# Nanobody design against a pARN4 protein

The target is a protein from plasmid pARN4 of Sulfolobus islandicus, possibly a single domain of it.

Target sequence: MEQQLIIYAGARKIRKNGKYYLITIKNETMRFLNNPKYVLVVLKYENKEIPIGVREIVKRRTTNSKGVFTIYTVSIPKYLTPYLKLNNLIDKKLDVILIPFDNLEVI

Starting nanobody, numbered sequentially along the chain: QVQLVESGGGLVQAGGSLRLSCAASGFTVSNYNIYWYRQAPGKEREWVAAIFTYLGYKEYADSVKGRFTISRDNAKNTVYLQMNSLKPEDTAVYYCYVKRSGRYWGQGTQVTVSA

Here is the predicted structure of the unmutated complex.
Amino acid sequence: MEQQLIIYAGARKIRKNGKYYLITIKNETMRFLNNPKYVLVVLKYENKEIPIGVREIVKRRTTNSKGVFTIYTVSIPKYLTPYLKLNNLIDKKLDVILIPFDNLEVI
Amino acid sequence: QVQLVESGGGLVQAGGSLRLSCAASGFTVSNYNIYWYRQAPGKEREWVAAIFTYLGYKEYADSVKGRFTISRDNAKNTVYLQMNSLKPEDTAVYYCYVKRSGRYWGQGTQVTVSA
């Protein structure tokens, strides 16, 4: 019997980047998922589930004195920012659940 | 044999409603993420809605949020797309889709929304 893939991507803090809030996905998690373009993201803290929806994974390349690094991020929808702030979740480690989304440029 | 058969399309005036059905055979719909896509003439096929196995989450393209609702009837092994407040830009062939070991599409059902 075939099963749909569901990945626990660890407990992660939300990062602020300018006016956006982001979640970083580790490179090994991306490799395990076979580098998807989109993913359904659900955050969990205690007994609260916070679906943030289907998000585009944005690949970024950065350079420092140690070389070139690739990071992968998903953005938090702006409408969720007030909820996250009101519940003091911006500074918490949140469990990150990823479900691959099969968004293909199909036939 | 995996099959997906869409039905319920037709001609409707703008502001009207339609319910599409996707009857599945050869697999159990509740075990898979099920997608609705659509394709308008001269355009690429685009995602419309999905229902996920994970907690039954439902997701929609921005262009249809608040107007379309995906649902599942496990007893009938069928997925539905309720389309309300239809607009001429919703005119397209609508397909249901599942990825298992391979990718499976239905033959599609035409929806035409007149002004």
């Amino acid at each position: 019997m075939e099963q749909q893939l569901i990945i626990y991507a660890g407990a992660r803090k939300i990062r602020k980047n300018g006016k956006y809030y982001l979640i970083t996905i580790k490179n090994e998690t991306m490799r395990f998922l076979n580098n998807p373009k989109y993913v359904l993201v659900v955050l969990k803290y205690e007994n609260k589930e916070i679906p943030i929806g289907v998000r585009e994974i944005v690949k970024r390349r950065t350079t420092n004195s140690k070389g070139v690094f690739t990071i992968y991020t998903v953005s938090i929808p702006k409408y969720l920012t007030p909820y996250l702030k009101l519940n003091n979740l911006i500074d918490k480690k949140l469990d990150v659940i990823l479900i691959p989304f099969d968004n293909l440029e199909v036939i | 044999q995996v099959q997906l058969v869409e039905s319920g399309g037709g001609l409707v005036q703008a502001g009207g409603s339609l319910r599409l059905s996707c009857a599945a055979s050869g697999f159990t719909v509740s075990n898979y993420n099920i997608y609705w896509y659509r394709q308008a003439p001269g355009k690429e096929r685009e995602w419309v809605a999905a229902i996920f196995t994970y907690l039954g989450y439902k997701e929609y393209a921005d262009s249809v949020k608040g107007r379309f609702t995906i649902s599942r009837d496990n007893a009938k092994n069928t997925v539905y797309l309720q389309m309300n407040s239809l607009k001429p830009e919703d005119t397209a062939v609508y397909y249901c889709y599942v990825k298992r070991s391979g990718r499976y599409w239905g033959q599609g059902t035409q929806v035409t929304v007149s002004a």

Every structure and binding outcome here comes from prediction, and none has been measured.

## Trial 1

Problem: The starting nanobody is the incumbent, the best design so far. What does p.Tyr57Gly do in its CDR2?

Solution: It is predicted to destabilize the complex greatly. Tyr57 packs against target Val42 and Pro51 and hydrogen-bonds to Glu49. Glycine has no side chain for either job, and the variant cannot be placed reliably on the target.

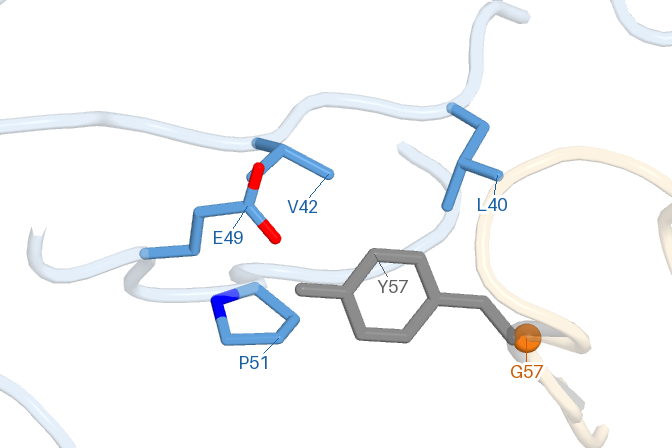
Binder p.Tyr57Gly near target Val42, Glu49 and Pro51, with the old side chain gray, the new one orange and target residues blue. In every panel, a dashed line is a polar contact in that particular model; the text goes by what most predictions agree on, which may be fewer bonds.

## Trial 2

Problem: How does p.Tyr57Ser fare at the same position?

Solution: Computed binding goes down, and the binding geometry is uncertain. Serine offers a hydroxyl, but is probably too short and polar to replace a ring lying against target Val42 and Pro51.

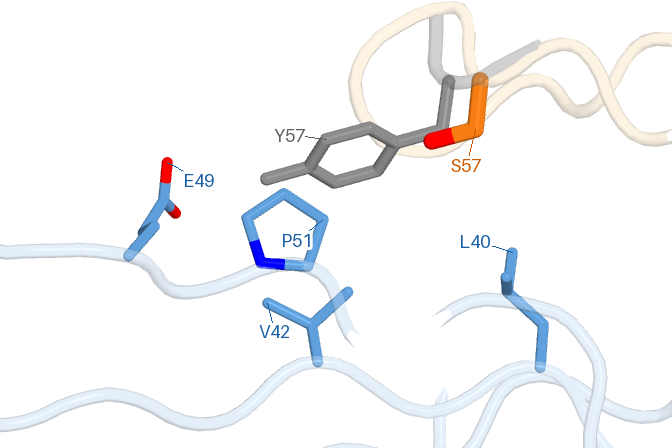
Binder p.Tyr57Ser near target Val42, Glu49 and Pro51.

## Trial 3

Problem: What follows from p.Tyr54Ile, also in CDR2?

Solution: The calculation strongly disfavors it. Binder Tyr54 rests on a hydrophobic patch formed by target Ile6, Val42, Ile97 and Ile99. No dependable arrangement emerges with isoleucine, suggesting that a greasy side chain also needs the right reach and shape.

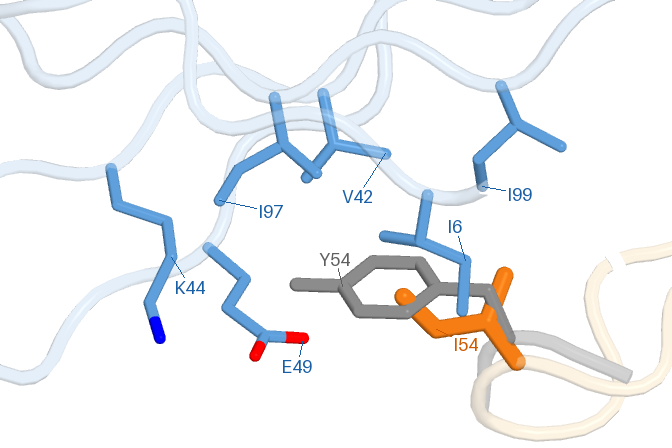
Binder p.Tyr54Ile beside target Ile6, Val42, Ile97 and Ile99.

## Trial 4

Problem: In CDR1, how does p.Tyr35His compare with the incumbent?

Solution: The predicted effect is negative. Tyr35 packs on target Phe101 and Asp102 and hydrogen-bonds to the Asp102 backbone. Histidine keeps only the Phe101 contact, and binder Tyr37 also loses its bond to that backbone. The shorter ring seems unable to hold this target loop as well.

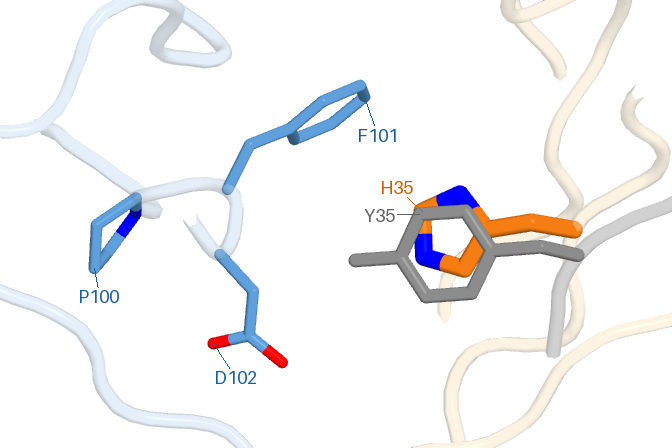
Binder p.Tyr35His beside target Phe101 and Asp102.

## Trial 5

Problem: What happens with p.Phe52Ile in CDR2?

Solution: It is predicted to be very harmful. Binder Phe52 lies against target Leu40, Ile99 and Phe101. The variant's position on the target is unresolved, but a compact, branched side chain plausibly covers this hydrophobic surface less well than a broad ring.

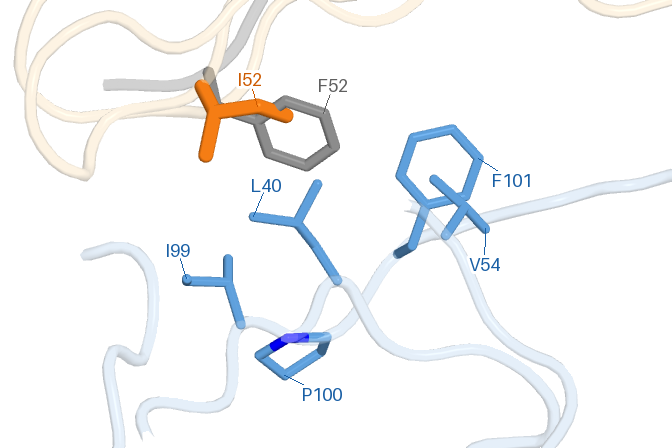
Binder p.Phe52Ile near target Leu40, Ile99 and Phe101.

## Trial 6

Problem: What is the effect of p.Tyr35Asn in CDR1?

Solution: The calculation disfavors it. Asparagine only grazes target Phe101 and loses tyrosine's contacts with Asp102. Binder Phe52 gains target Val54, but binder Glu59 leaves target Leu40 and binder Tyr97 stops packing on Asp102. As with histidine, hydrogen-bonding ability appears insufficient without tyrosine's length.

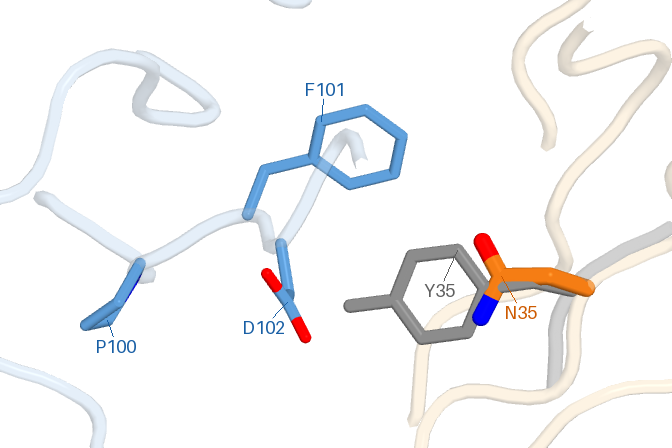
Binder p.Tyr35Asn near target Phe101 and Asp102.

## Trial 7

Problem: What does removing a CDR2 hydroxyl with p.Tyr57Phe do?

Solution: The change is predicted to be harmless, with no clear gain, so the incumbent stays. Phenylalanine still packs on target Val42 and Pro51 but cannot hydrogen-bond to Glu49. Together with the glycine and serine variants, this points to the ring as the useful part.

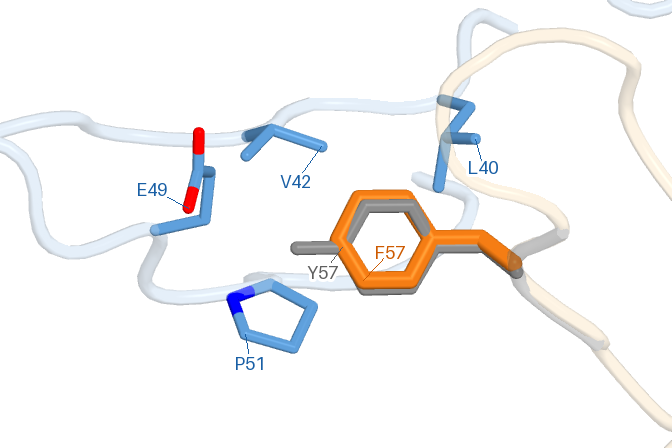
Binder p.Tyr57Phe beside target Val42, Glu49 and Pro51.

## Trial 8

Problem: How does p.Glu59Phe + p.Tyr97Lys, spanning CDR2 and CDR3, fare?

Solution: Computed binding falls sharply, with no trustworthy model of the complex. In the incumbent, Glu59 packs on target Leu40, Gly53 and Val54, while Tyr97 packs on and hydrogen-bonds to target Asp102. Phenylalanine may crowd the first site, or lysine may fit the second poorly despite its complementary charge. Neither change can be blamed alone.

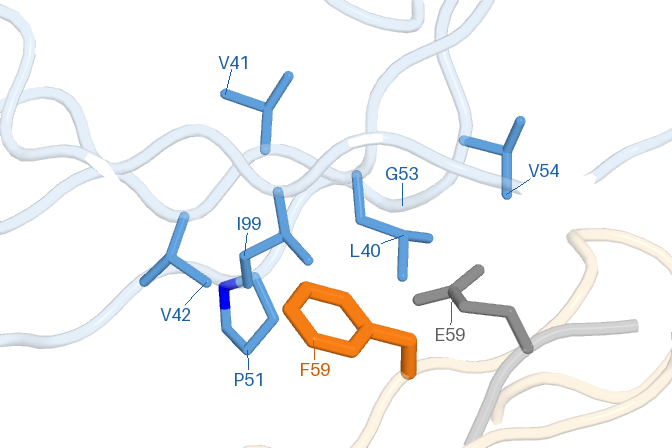
Binder p.Glu59Phe near target Leu40, Gly53 and Val54.

## Trial 9

Problem: What comes of p.Tyr57Trp + p.Glu59Leu, both in CDR2?

Solution: The pair is predicted to destabilize the complex severely, leaving its geometry in doubt. The original residues cover neighboring target surfaces, around Val42 and Pro51 for Tyr57 and around Leu40 and Val54 for Glu59. Tryptophan may be too bulky, but its effect cannot be separated from leucine's.

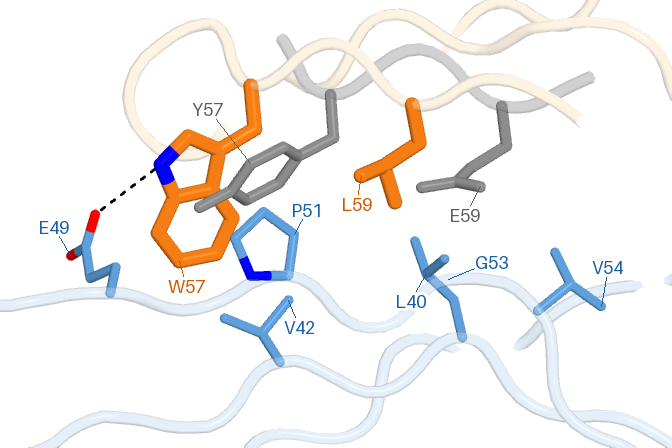
Binder p.Tyr57Trp + p.Glu59Leu near target Leu40, Val42, Pro51 and Val54.

## Trial 10

Problem: What does p.Tyr97Asp + p.Arg103Tyr do in CDR3?

Solution: The predicted effect is strongly negative, and no convincing bound arrangement is found. Binder Tyr97 hydrogen-bonds to target Asp102, while binder Arg103 forms a salt bridge with it and packs on Leu104. Removing a positive charge and adding a negative one probably makes this region unwelcoming to Asp102, though each change's share is unknown.

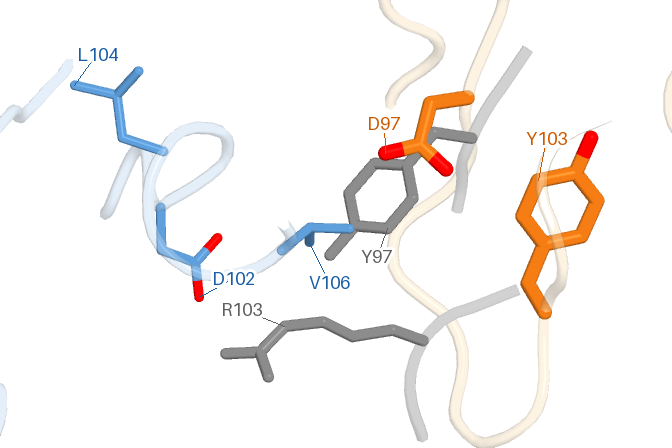
Binder p.Tyr97Asp + p.Arg103Tyr near target Asp102 and Leu104.

## Trial 11

Problem: How does the CDR3 change p.Ser101Gly compare?

Solution: Computed binding is essentially unchanged, and the incumbent stays. Binder residue 101 hydrogen-bonds to target Glu2 through its backbone, which glycine does too, so the serine side chain looks dispensable. Binder Tyr54 gains a hydrogen bond to target Glu49 without an evident net benefit.

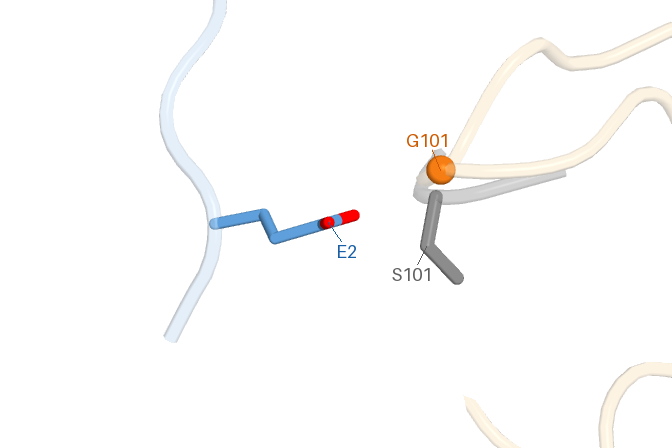
Binder p.Ser101Gly near target Glu2.

## Trial 12

Problem: What is the effect of p.Tyr32Trp in CDR1?

Solution: It is predicted to stabilize the complex, and becomes part of the incumbent. Tryptophan gives up tyrosine's hydrogen bond to target Glu2 but extends the packing from Glu2 and Gln4 to include Gln3. Binder Asn31 gains packing on Gln3 and a backbone-to-backbone bond with Gln4, and binder Asn33 bonds to the target Pro100 backbone. Binder Lys99 loses its backbone bond to Gln4. The broader ring seems to seat the target's N-terminal segment better against CDR1.

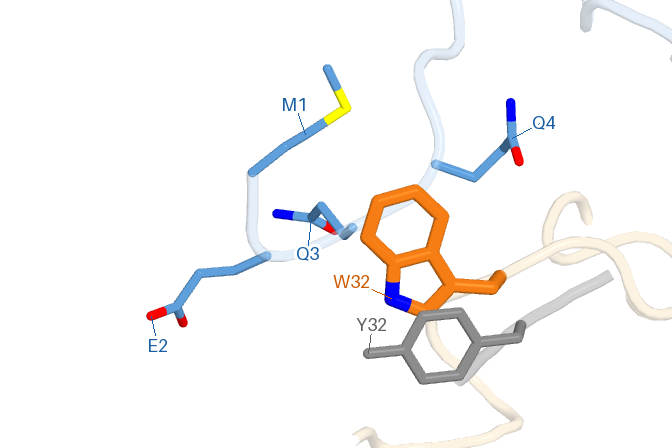
Binder p.Tyr32Trp beside target Glu2, Gln3 and Gln4.

## Trial 13

Problem: With Trp32 in place, what does p.Thr53Pro + p.Arg100Met do in CDR2 and CDR3?

Solution: The calculation favors the pair, and both changes carry forward. Proline packs on target Gln4 as threonine does. At binder position 100, neither this incumbent's arginine nor the new methionine contacts the target consistently. Binder Asn33 gains a backbone bond to Gln4, while binder Phe52 loses target Val54. Proline may stiffen CDR2 usefully, but the gain cannot be assigned to either change.

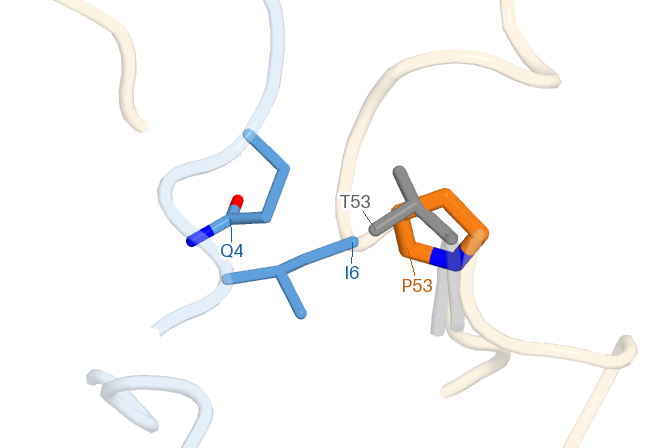
Binder p.Thr53Pro near target Gln4 and Ile6.

## Trial 14

Problem: What does adding p.Gly56Ser to the incumbent's CDR2 do?

Solution: Computed binding goes up, making this the new incumbent. Neither glycine nor serine makes lasting contact with the target, but their neighbors shift. Binder Phe52 regains target Val54, Leu55 picks up target Val42, and Tyr57 trades target Val42 for Gly53, which binder Glu59 releases. The benefit is probably indirect, perhaps through the shape of the loop.

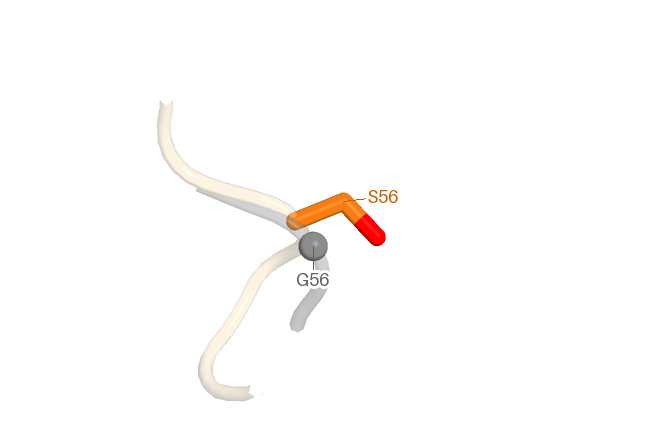
Binder p.Gly56Ser, with no target residue near enough to be drawn.

## Trial 15

Problem: How does the CDR1 reversion p.Trp32Tyr fare in this background?

Solution: It is predicted to be harmful. Tyrosine packs on target Glu2 and bonds to its backbone, but gives up Gln3 and Gln4. Binder Asn31 loses Gln3, and Asn33 exchanges its packing and backbone bond with Gln4 for a side-chain bond. Binder Ser101 gains a backbone bond to Glu2, yet broad coverage of this segment appears to matter more.

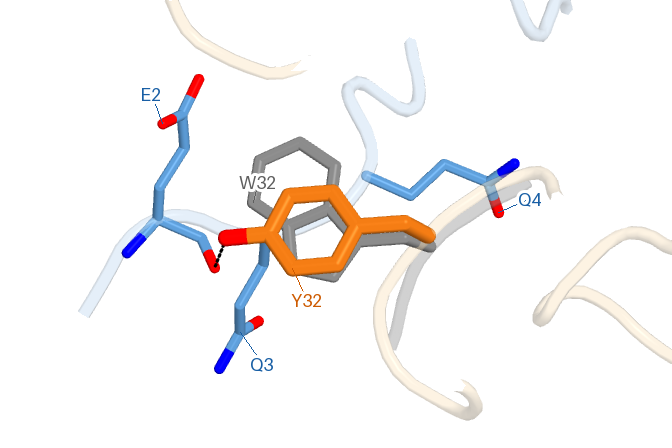
Binder p.Trp32Tyr beside target Glu2, Gln3 and Gln4.

## Trial 16

Problem: What happens to the incumbent with p.Trp32Tyr + p.Met100Arg, in CDR1 and CDR3?

Solution: The predicted effect is negative. Arginine forms a salt bridge with target Glu2 that methionine cannot, and tyrosine bonds to both the side chain and backbone of Glu2. However, residue 32 again loses target Gln3 and Gln4, and binder Asn33 makes the same exchange as in trial 15. The extra polar contacts, possibly weakened by competing water, do not appear to compensate for losing tryptophan.

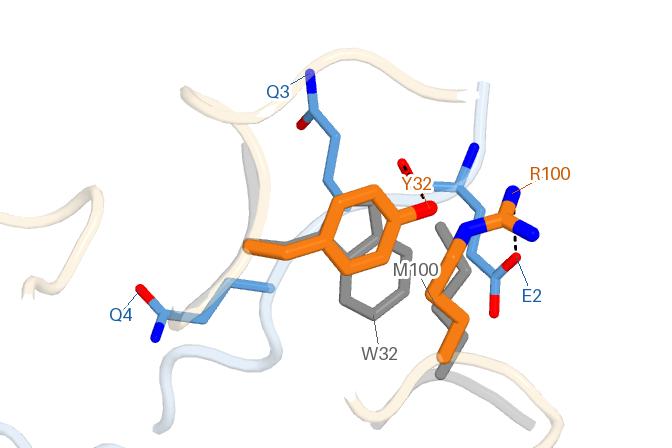
Binder p.Trp32Tyr + p.Met100Arg near target Glu2, Gln3 and Gln4.

## Trial 17

Problem: What does p.Glu59Ile do in CDR2?

Solution: The calculation is indifferent to it, so the incumbent keeps Glu59. Both side chains pack on target Val54. The glutamate's charge therefore seems unnecessary, and a more hydrophobic residue brings no evident advantage.

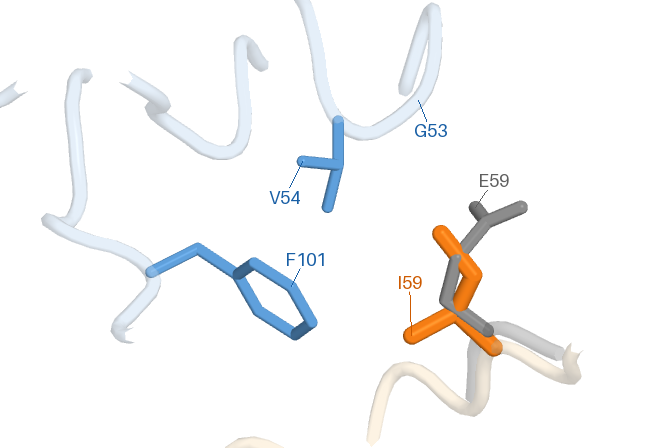
Binder p.Glu59Ile near target Gly53 and Val54.

## Trial 18

Problem: How does p.Tyr54Trp in CDR2 compare with the incumbent?

Solution: It is strongly disfavored by the calculation. Tryptophan retains packing on target Ile6, Val42, Glu49, Ile97 and Ile99, but loses tyrosine's hydrogen bond to Glu49, and binder Leu55 comes away from Val42. These losses may not explain so large a drop. Since isoleucine also fares poorly, the site seems to require a close match to tyrosine's shape.

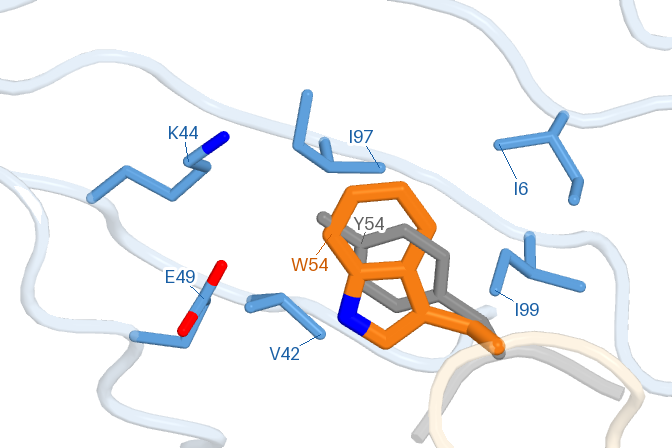
Binder p.Tyr54Trp beside target Ile6, Val42, Glu49, Ile97 and Ile99.

## The final design

The overall best is the design from trial 14, carrying p.Tyr32Trp + p.Thr53Pro + p.Gly56Ser + p.Arg100Met. It is predicted to bind far better than the starting nanobody, with a confidently modelled interface.

Final sequence: QVQLVESGGGLVQAGGSLRLSCAASGFTVSNWNIYWYRQAPGKEREWVAAIFPYLSYKEYADSVKGRFTISRDNAKNTVYLQMNSLKPEDTAVYYCYVKMSGRYWGQGTQVTVSA

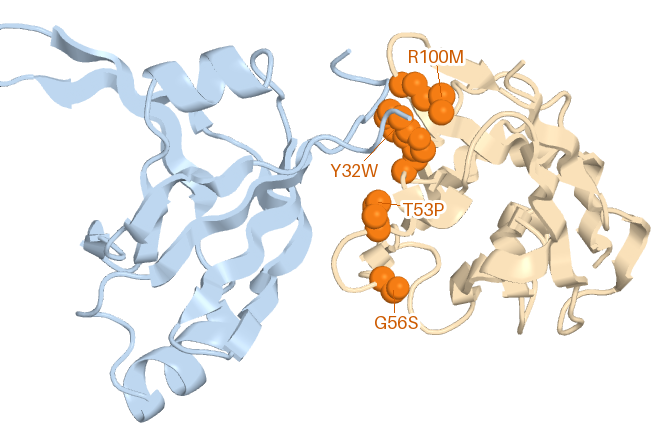
The whole final complex, with the target pale blue, the binder pale orange and side chains that differ from the start as orange spheres.

## What this target wants from a binder

On the target's hydrophobic strand surface, around Leu40, Val42, Pro51, Ile97 and Ile99, the predictions favor well-fitted aromatic rings in CDR2: Phe52, Tyr54, and tyrosine or phenylalanine at 57. They disfavor isoleucine at 52 or 54, tryptophan at 54, and glycine or serine at 57. Binder position 59 tolerates glutamate or isoleucine.

At the target loop from Phe101 to Leu104, the calculation prefers binder Tyr35 to shorter polar residues. Framework Tyr37 bonds to this loop's backbone, and framework Trp47 and Trp105 pack against it. Binder Tyr97 and Arg103 supply a hydrogen bond and a positive charge to target Asp102. Keeping both is the cautious choice, although each is altered only in paired changes.

Along target Glu2 to Gln4, the predictions favor the broad ring of binder Trp32, supported by backbone bonds from Asn31 and Asn33, over extra polar contacts to Glu2. They also favor binder Ser56 and the combination of Pro53 with Met100, which may help by positioning the residues that carry the interface.